# Side-chain changes in a minibinder against a TetR family regulator

The target is a TetR family transcriptional regulator from Actinomycetota.

Target sequence: MAATDARTLRADAQLNRDRLLEAAAEAFAQEGSDASLKGIAAQAGVGIATLYRRFPTREDLIEATYRNETARLCDSADLLLESLDPVTALRTWMDHFVDYMHTKHGMSDALPSILSAREGLRPASRTMLRDAVQTLLTAGAQRATLRESLAANDVLMALGGITLIAGAEHERDLTTRLLDLLMDGLLPR

Starting binder sequence: METEEEYEERVLRRYFFYRYLYRLLRRKAKREPKNNKELRRELRKVIRELRRQAKAVEKNPGDPEFKKYYIKLSKEAIKEMEELLEEIKKR

Predicted starting complex, target first:
């Protein structure tokens, strides 16, 4: 009774949290930081009281969403490598990074003050992103399909710059072309 | 050696990865209003992988409560993904 039931209840609670954060990410990306909390709860299949209990303020939900999106993107690096060669995995990860930045941009009204108020959040997130890029670069270098002398931070900065310049939806073709150009620069020779 | 808890965490991590891919494909579907062949192919791929994972979990000699839970979760996700696939096909 006790151990199995406790693990199941913990798993259900984690899945409800993950469902809320997924719904929040979609709502913030589409509607901005003012997206309806009642709508988010409804989309997640979770009661509004449960949402407020877990995330007492809108800022708490935005921070949690940001952390979850960063973790999902970073986790995807290893998982992509399970089924894809490193070049394809890195290029696919770049597309995921663009979508991550769109979600982050949807929270842009509130996120800067949250990052200022929550010390360590911005440096920890940057470290996670750099480590994910490093994982992909290391895999490619080991197979001699990516250059060996690449700095993960340089690649991350280039990705950030491309997304900043071409970030509007109407510039998707430009973003694709710039990511392809970046990718060509990461190949050997 | 992988413990039962480590196995369950690894399987759930992959489930969330498939959910993540689905979310990205759903966003792409909203941006591309036409019946896009490549989008349908990518979505079918995710569905196939999630089904394969669910079958592997079912065959694993592990905690029956976790297996029942994971299979229910996978079926709900697959249903959601198949509904999007059908919606795209009608465009």
């Amino acid at each position: 009774m006790a151990a199995t039931d406790a693990r199941t209840l913990r798993a259900d609670a984690q899945l409800n949290r993950d469902r809320l954060l997924e719904a929040a990410a979609e709502a913030f990306a589409q509607e901005g930081s003012d997206a309806s909390l009642k709508g988010i709860a409804a989309q997640a299949g979770v009661g509004i009281a449960t949402l407020y209990r877990r995330f007492p303020t809108r800022e708490d939900l935005i921070e949690a969403t940001y952390r979850n999106e960063t973790a999902r993107l970073c986790d995807s690096a290893d998982l992509l490598l399970e089924s894809l060669d490193p070049v394809t995995a890195l290029r696919t990860w770049m597309d995921h990074f663009v979508d991550y930045m769109h979600t982050k941009h949807g929270m842009s009204d509130a996120l800067p003050s949250i990052l200022s108020a929550r010390e360590g959040l911005r440096p920890a997130s940057r470290t996670m992103l750099r480590d994910a890029v490093q994982t992909l670069l290391t895999a490619g270098a080991q197979r001699a399909t990516l250059r060996e002398s690449l700095a993960a931070n340089d690649v991350l900065m280039a990705l950030g710059g491309i997304t900043l310049i071409a970030g509007a939806e109407h510039e998707r073709d430009l973003t694709t072309r710039l990511l392809d150009l970046l990718m060509d620069g990461l190949l050997p020779r | 050696m992988e413990t039962e808890e480590e196995y369950e965490e690894r399987v759930l991590r992959r489930y969330f990865f498939y959910r993540y891919l689905y979310r990205l494909l759903r966003r792409k579907a909203k941006r591309e209003p036409k019946n896009n062949k490549e989008l349908r192919r990518e979505l079918r791929k995710v569905i196939r992988e999630l089904r394969r994972q669910a079958k592997a979990v079912e065959k694993n000699p592990g905690d029956p409560e976790f297996k029942k839970y994971y299979i229910k979760l996978s079926k709900e996700a697959i249903k959601e993904m198949e509904e999007l696939l059908e919606e795209i096909k009608k465009r």

Nothing here is measured: all structures and outcomes are computational predictions.

## Trial 1: R27H

Binder R27, on helix 1, becomes histidine. The arginine forms salt bridges with target E26 and D99, and hydrogen bonds to T103 and the backbone of D99.

Predicted affinity falls sharply, and the starting sequence remains the working design. The variant cannot be placed reliably on the target, so there are no new contacts to read. Histidine is shorter and mostly uncharged, and probably cannot span this acidic patch as arginine does.

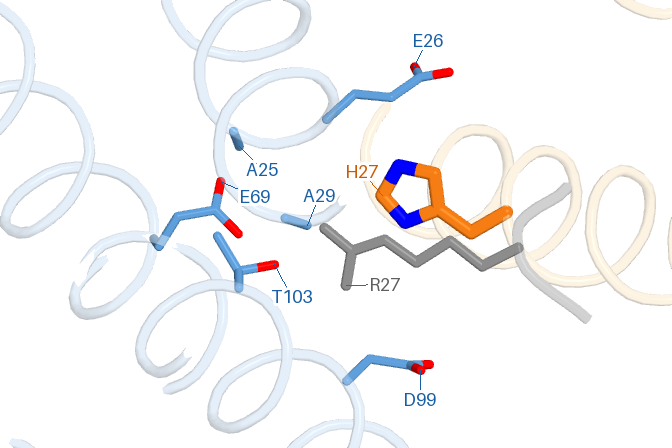
R27H near target E26, E69, D99 and T103, with the old side chain in gray, the new one in orange and target residues in blue. The close-ups each come from a single predicted structure, whose polar contacts are dashed; the text goes by what most predictions agree on, which may be fewer bonds.

## Trial 2: D63N

In a binder loop, D63 changes to asparagine, which has a similar shape but no charge. The aspartate makes a salt bridge with target R7.

The calculation favors the change, and it enters the working design. N63 only grazes target T4 and R7, while binder E4 now pairs with R7. Removing the loop's charge may free that arginine to engage the acidic start of helix 1.

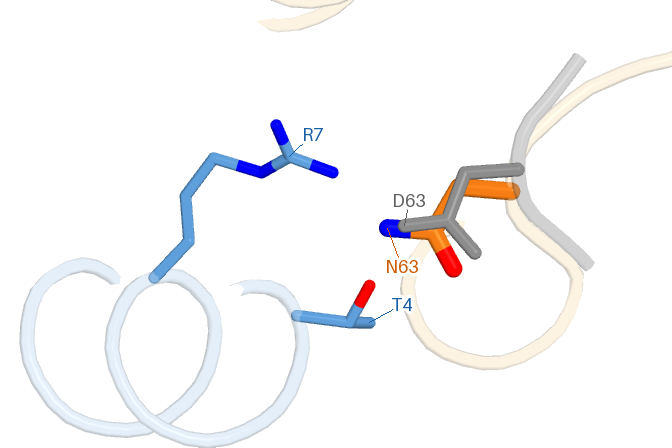
D63N with target T4 and R7.

## Trial 3: Y15F

Binder Y15, on helix 1, loses its hydroxyl to become phenylalanine. The tyrosine has no consistent contact with the target.

This variant outperforms the working design in silico and replaces it. F15 makes no lasting contact either, but its neighbors shift. Binder E8 gains a hydrogen bond to target T4, and binder L12 settles against target R7 and A11. Meanwhile, binder E4 loses its salt bridge, and binder F16 leaves target D18 and R72. The benefit seems indirect, perhaps a change in how the helix sits.

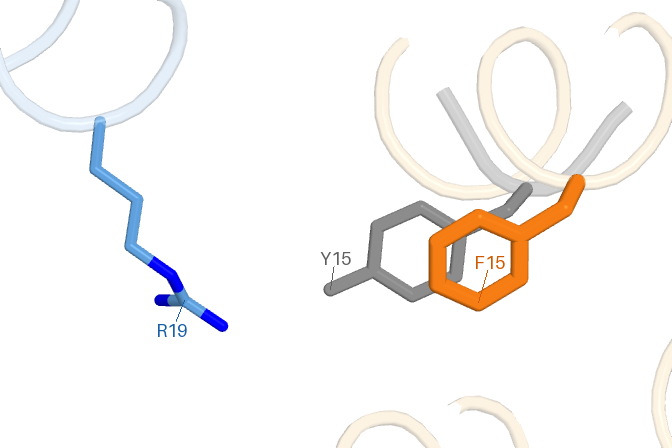
Y15F with target R19.

## Trial 4: R27H

Histidine replaces binder R27, this time with D63N + Y15F in place. Here the arginine makes salt bridges with target E69 and D99 and a hydrogen bond to T103.

Predicted binding is reduced, so R27 stays. H27 only brushes target T103. Binder R31 gains contact with target H102 and binder E32 pairs with target R172, but binder R13 loses its salt bridge to target D78. In both backgrounds, the likely problem is the loss of arginine's reach and charge.

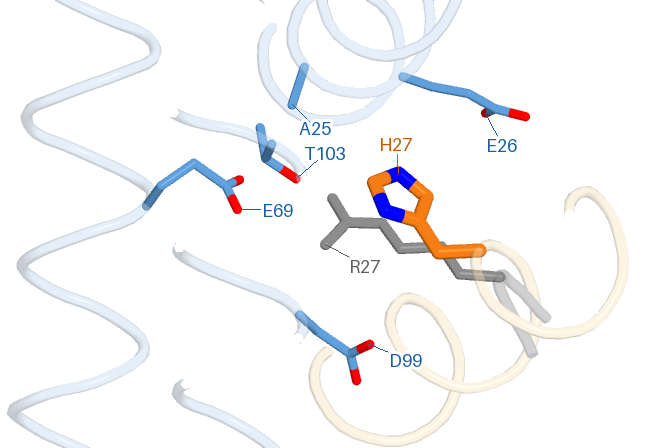
R27H with target E26, E69, D99 and T103.

## Trial 5: Y69H

On binder helix 3, Y69 becomes histidine. The tyrosine lies against target T8, A11 and D12, hydrogen bonding to the D12 side chain and to the backbone at T8 and D12.

Predicted binding is essentially unchanged, and the working design keeps tyrosine. H69 still touches target T8 and hydrogen bonds to D12, although some helix 1 contacts drop away. A smaller polar ring appears able to do the essential work here.

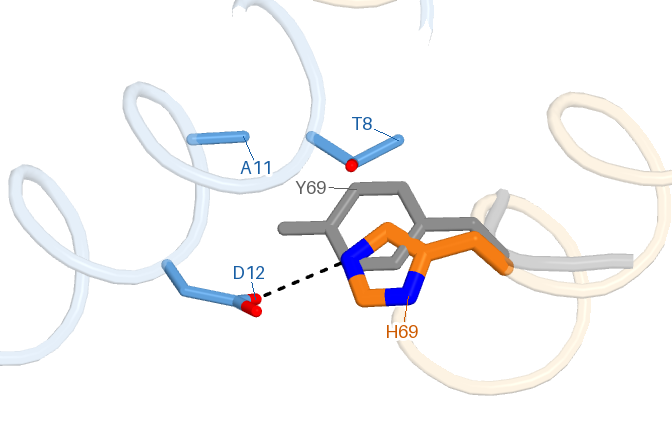
Y69H with target T8, A11 and D12.

## Trial 6: Y69E

Binder Y69 now changes to glutamate. As before, the tyrosine covers target T8, A11 and D12 and forms hydrogen bonds there.

The result is a poorer predicted binder, which is set aside. E69 touches target D12, bringing like charges together, and the tyrosine's hydrogen bonds are gone. Binder E5 and L12 also lose contact with target R7. Since histidine is tolerated, charge repulsion is a plausible cause, though the loss of a ring may contribute.

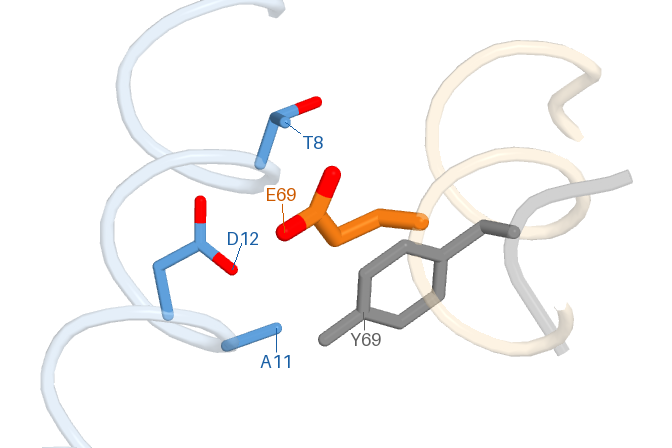
Y69E with target T8, A11 and D12.

## Trial 7: L24S

Serine replaces binder L24 on helix 1. The leucine rests against target H96 and D99.

The calculation disfavors this change, and leucine is retained. S24 hardly reaches either residue. Farther along the helix, binder L12 loses contact with target R7 and A11, while binder F16 returns to target D18 and R72. A small polar side chain probably leaves unfilled the space that leucine occupies against the target's histidine ring.

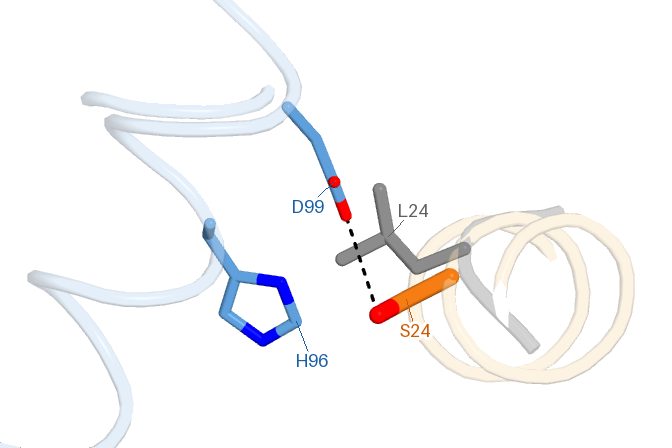
L24S with target H96 and D99.

## Trial 8: E9Q

Binder E9, early in helix 1, becomes its neutral counterpart, glutamine. The glutamate lies alongside target R7 and forms a salt bridge with it.

Predicted affinity holds about level, and the change is not carried forward. Q9 has no persistent target contact, but binder E4 picks up a salt bridge with target R7. The glutamates clustered at this end of the helix seem able to stand in for one another.

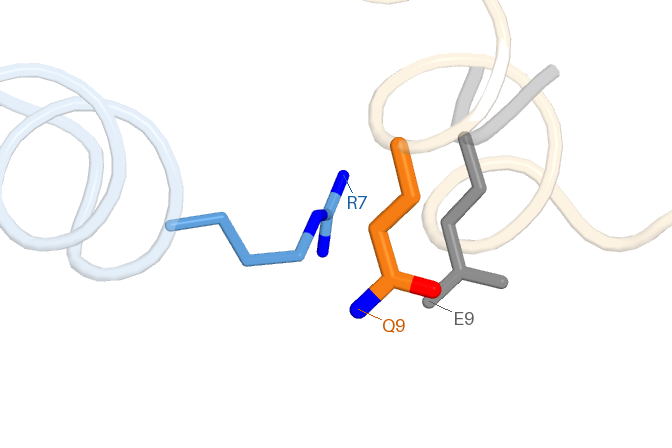
E9Q with target R7.

## Trial 9: R26K

Lysine takes the place of binder R26 on helix 1. The arginine forms salt bridges with target E22 and E26.

The variant performs about the same in silico, so the working design stands. K26 keeps the positive charge but makes no regular contact with the target. These salt bridges may be worth little, as is common where water competes for charged groups, or a positive charge in the vicinity may be enough.

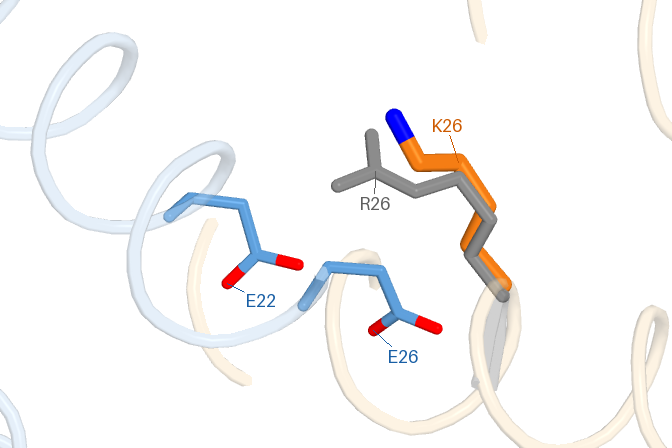
R26K with target E22 and E26.

## Trial 10: K30N

Near the end of binder helix 1, K30 changes to asparagine. The lysine makes a salt bridge with target E26.

The calculation shows no clear preference, and K30 stays. The shorter, neutral N30 only skims target E26, with no other contacts gained or lost. This salt bridge is probably dispensable, perhaps because binder R26 also pairs with the same glutamate.

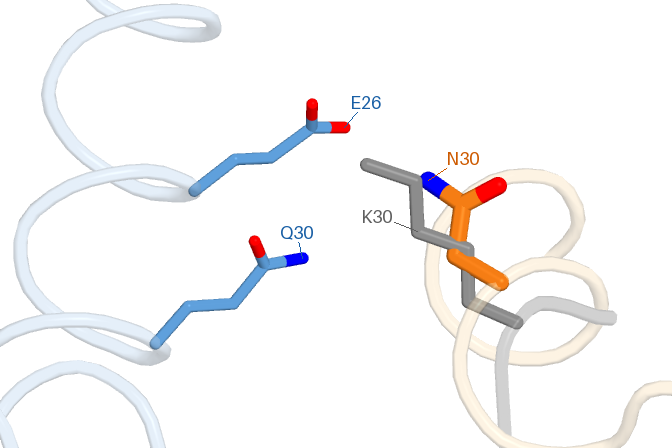
K30N with target E26 and Q30.

## Trial 11: R13L

Binder R13, on helix 1, becomes leucine. The arginine forms a salt bridge with target D78 and leans against L79.

Predicted binding is greatly reduced, and the change is dropped. No dependable arrangement of the complex emerges, so the reason is uncertain. Leucine preserves nonpolar bulk but offers no charge to complement target D75 and D78. The site may need both features of arginine, its hydrocarbon stem and its charged tip.

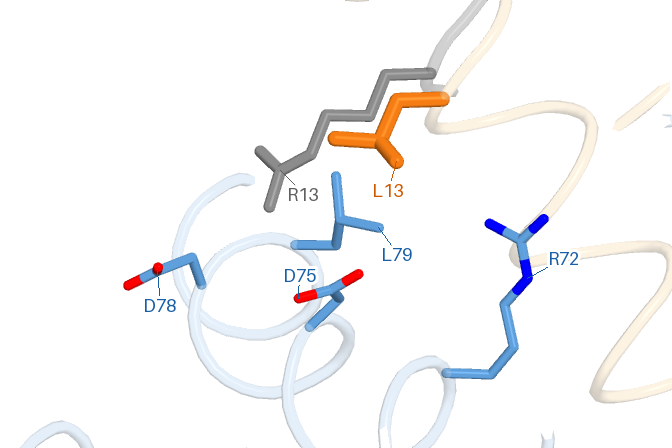
R13L with target R72, D75, D78 and L79.

## Trial 12: N63S

Serine replaces N63 in the binder loop. In the working design, the asparagine touches target T4 and hydrogen bonds to it.

Predicted affinity scarcely moves, and asparagine is kept. S63 has no stable target contact, so the hydrogen bond appears to matter little. With serine matching asparagine and asparagine ahead of aspartate, the gain in trial 2 more likely comes from removing a negative charge than from adding a particular contact.

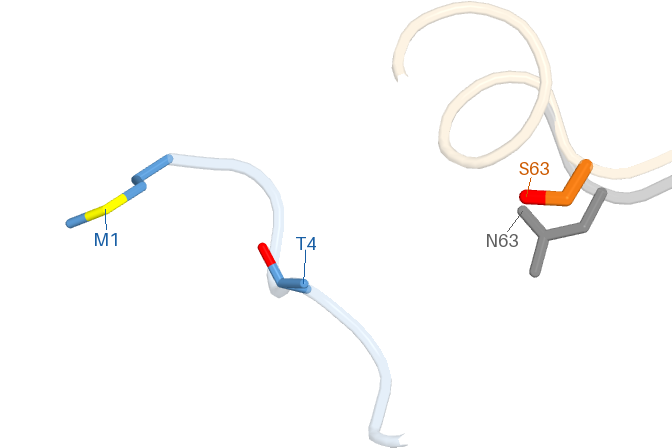
N63S with target M1 and T4.

## Trial 13: R23Y

On binder helix 1, R23 changes to tyrosine. The arginine lies against target E22 and makes salt bridges with E22 and E69.

Predicted affinity rises, and R23Y joins the working design. Y23 fits against target E22, E69 and R72 and hydrogen bonds to E69. Nearby, binder Y20 gains contact with target L73 and loses it with H96, while binder R27 meets target E26 and gives up its salt bridge to E69. The ring probably fills this site better while keeping a polar link, and it may also help to remove a positive charge near target R72.

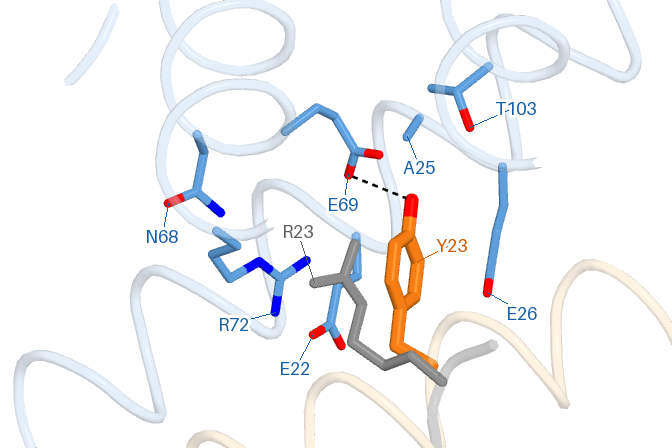
R23Y with target E22, E26, E69 and R72.

## Trial 14: E32K

Binder E32, in the loop after helix 1, becomes lysine, reversing its charge. The glutamate has no sustained contact with the target.

This is neither a better nor a poorer predicted binder, and E32 remains. K32 also finds no regular partner. Elsewhere, binder Y23 gains contact with target E26, and binder K28 loses a salt bridge with target D99. The position likely lies too far out for its charge to matter much.

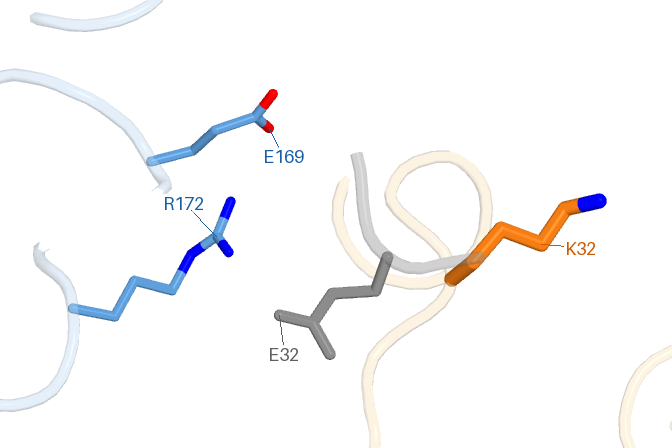
E32K with target E169 and R172.

## Trial 15: R31N

Asparagine replaces binder R31 at the end of helix 1. The arginine forms a salt bridge with target D99 and sits near the positively charged target R172.

In silico, the two designs are about even, so the change is not adopted. N31 makes only glancing contact with target E169. An attraction and a repulsion disappear together, and their effects may roughly cancel.

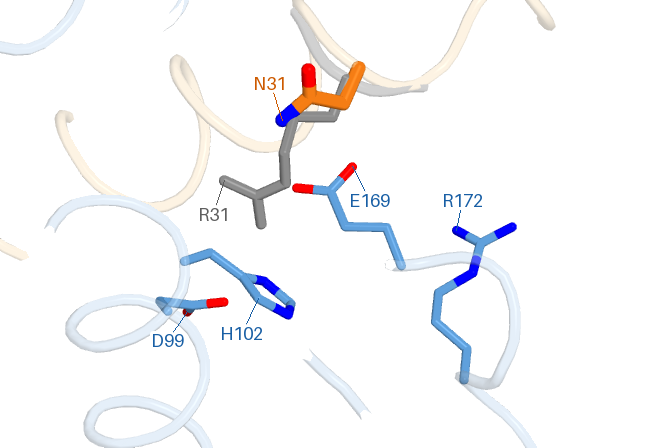
R31N with target D99, H102, E169 and R172.

## Trial 16: L73I

Binder L73, on helix 3, becomes its isomer isoleucine. The leucine makes only marginal contact with target L15.

Predicted binding is about the same, and leucine stays. I73 touches target L15 just as lightly, while binder Y69 gains a hydrogen bond to the backbone of target D12. So loose a contact probably cannot distinguish between similar nonpolar shapes.

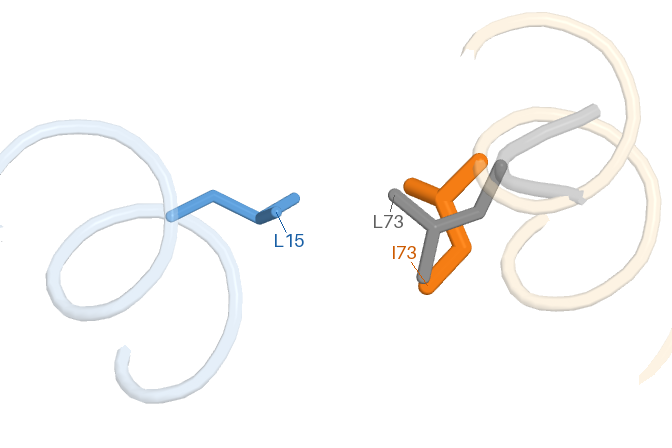
L73I with target L15.

## The resulting design

The best design of the series carries Y15F + R23Y + D63N. It is a far better predicted binder than the starting sequence, and its interface is modelled with confidence.

Final binder sequence: METEEEYEERVLRRFFFYRYLYYLLRRKAKREPKNNKELRRELRKVIRELRRQAKAVEKNPGNPEFKKYYIKLSKEAIKEMEELLEEIKKR

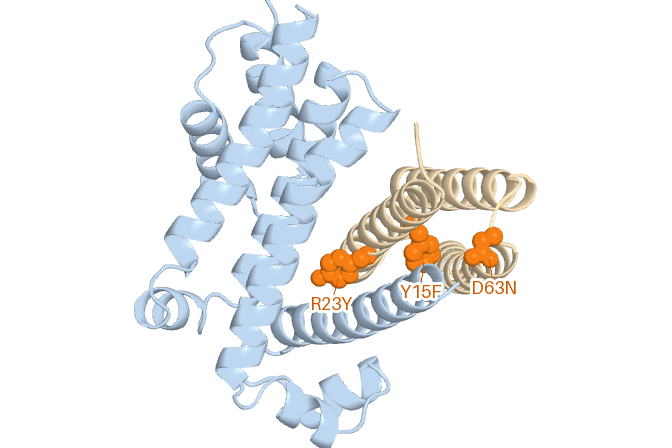
The whole final complex, with the target in pale blue, the binder in pale orange and the side chains changed by Y15F + R23Y + D63N as orange spheres.

## What this target wants from a binder

The predictions favor an interface carried mainly by binder helix 1. They prefer arginine at binder position 13, beside target L79 and its acidic neighbors, and at position 27, reaching target E26 and T103. Between them, they favor tyrosine at 23 against target E22, E69 and R72, and leucine's nonpolar bulk at 24 against target H96. Binder F16, F17 and Y20 add aromatic contacts, though no trial tests them.

Outside helix 1, the calculation favors a ring that can hydrogen bond to target D12 at binder position 69, either tyrosine or histidine, and a neutral polar residue at 63. It also prefers phenylalanine to tyrosine at binder position 15, apparently indirectly. Binder positions 9, 26, 30, 31, 32 and 73 each tolerate the one change tried, so a modelled salt bridge does not by itself mark a residue as important.

The changes to avoid, according to the predictions, are shorter uncharged replacements for binder R13 or R27, a small polar residue at 24, and a negative charge at 63 or 69.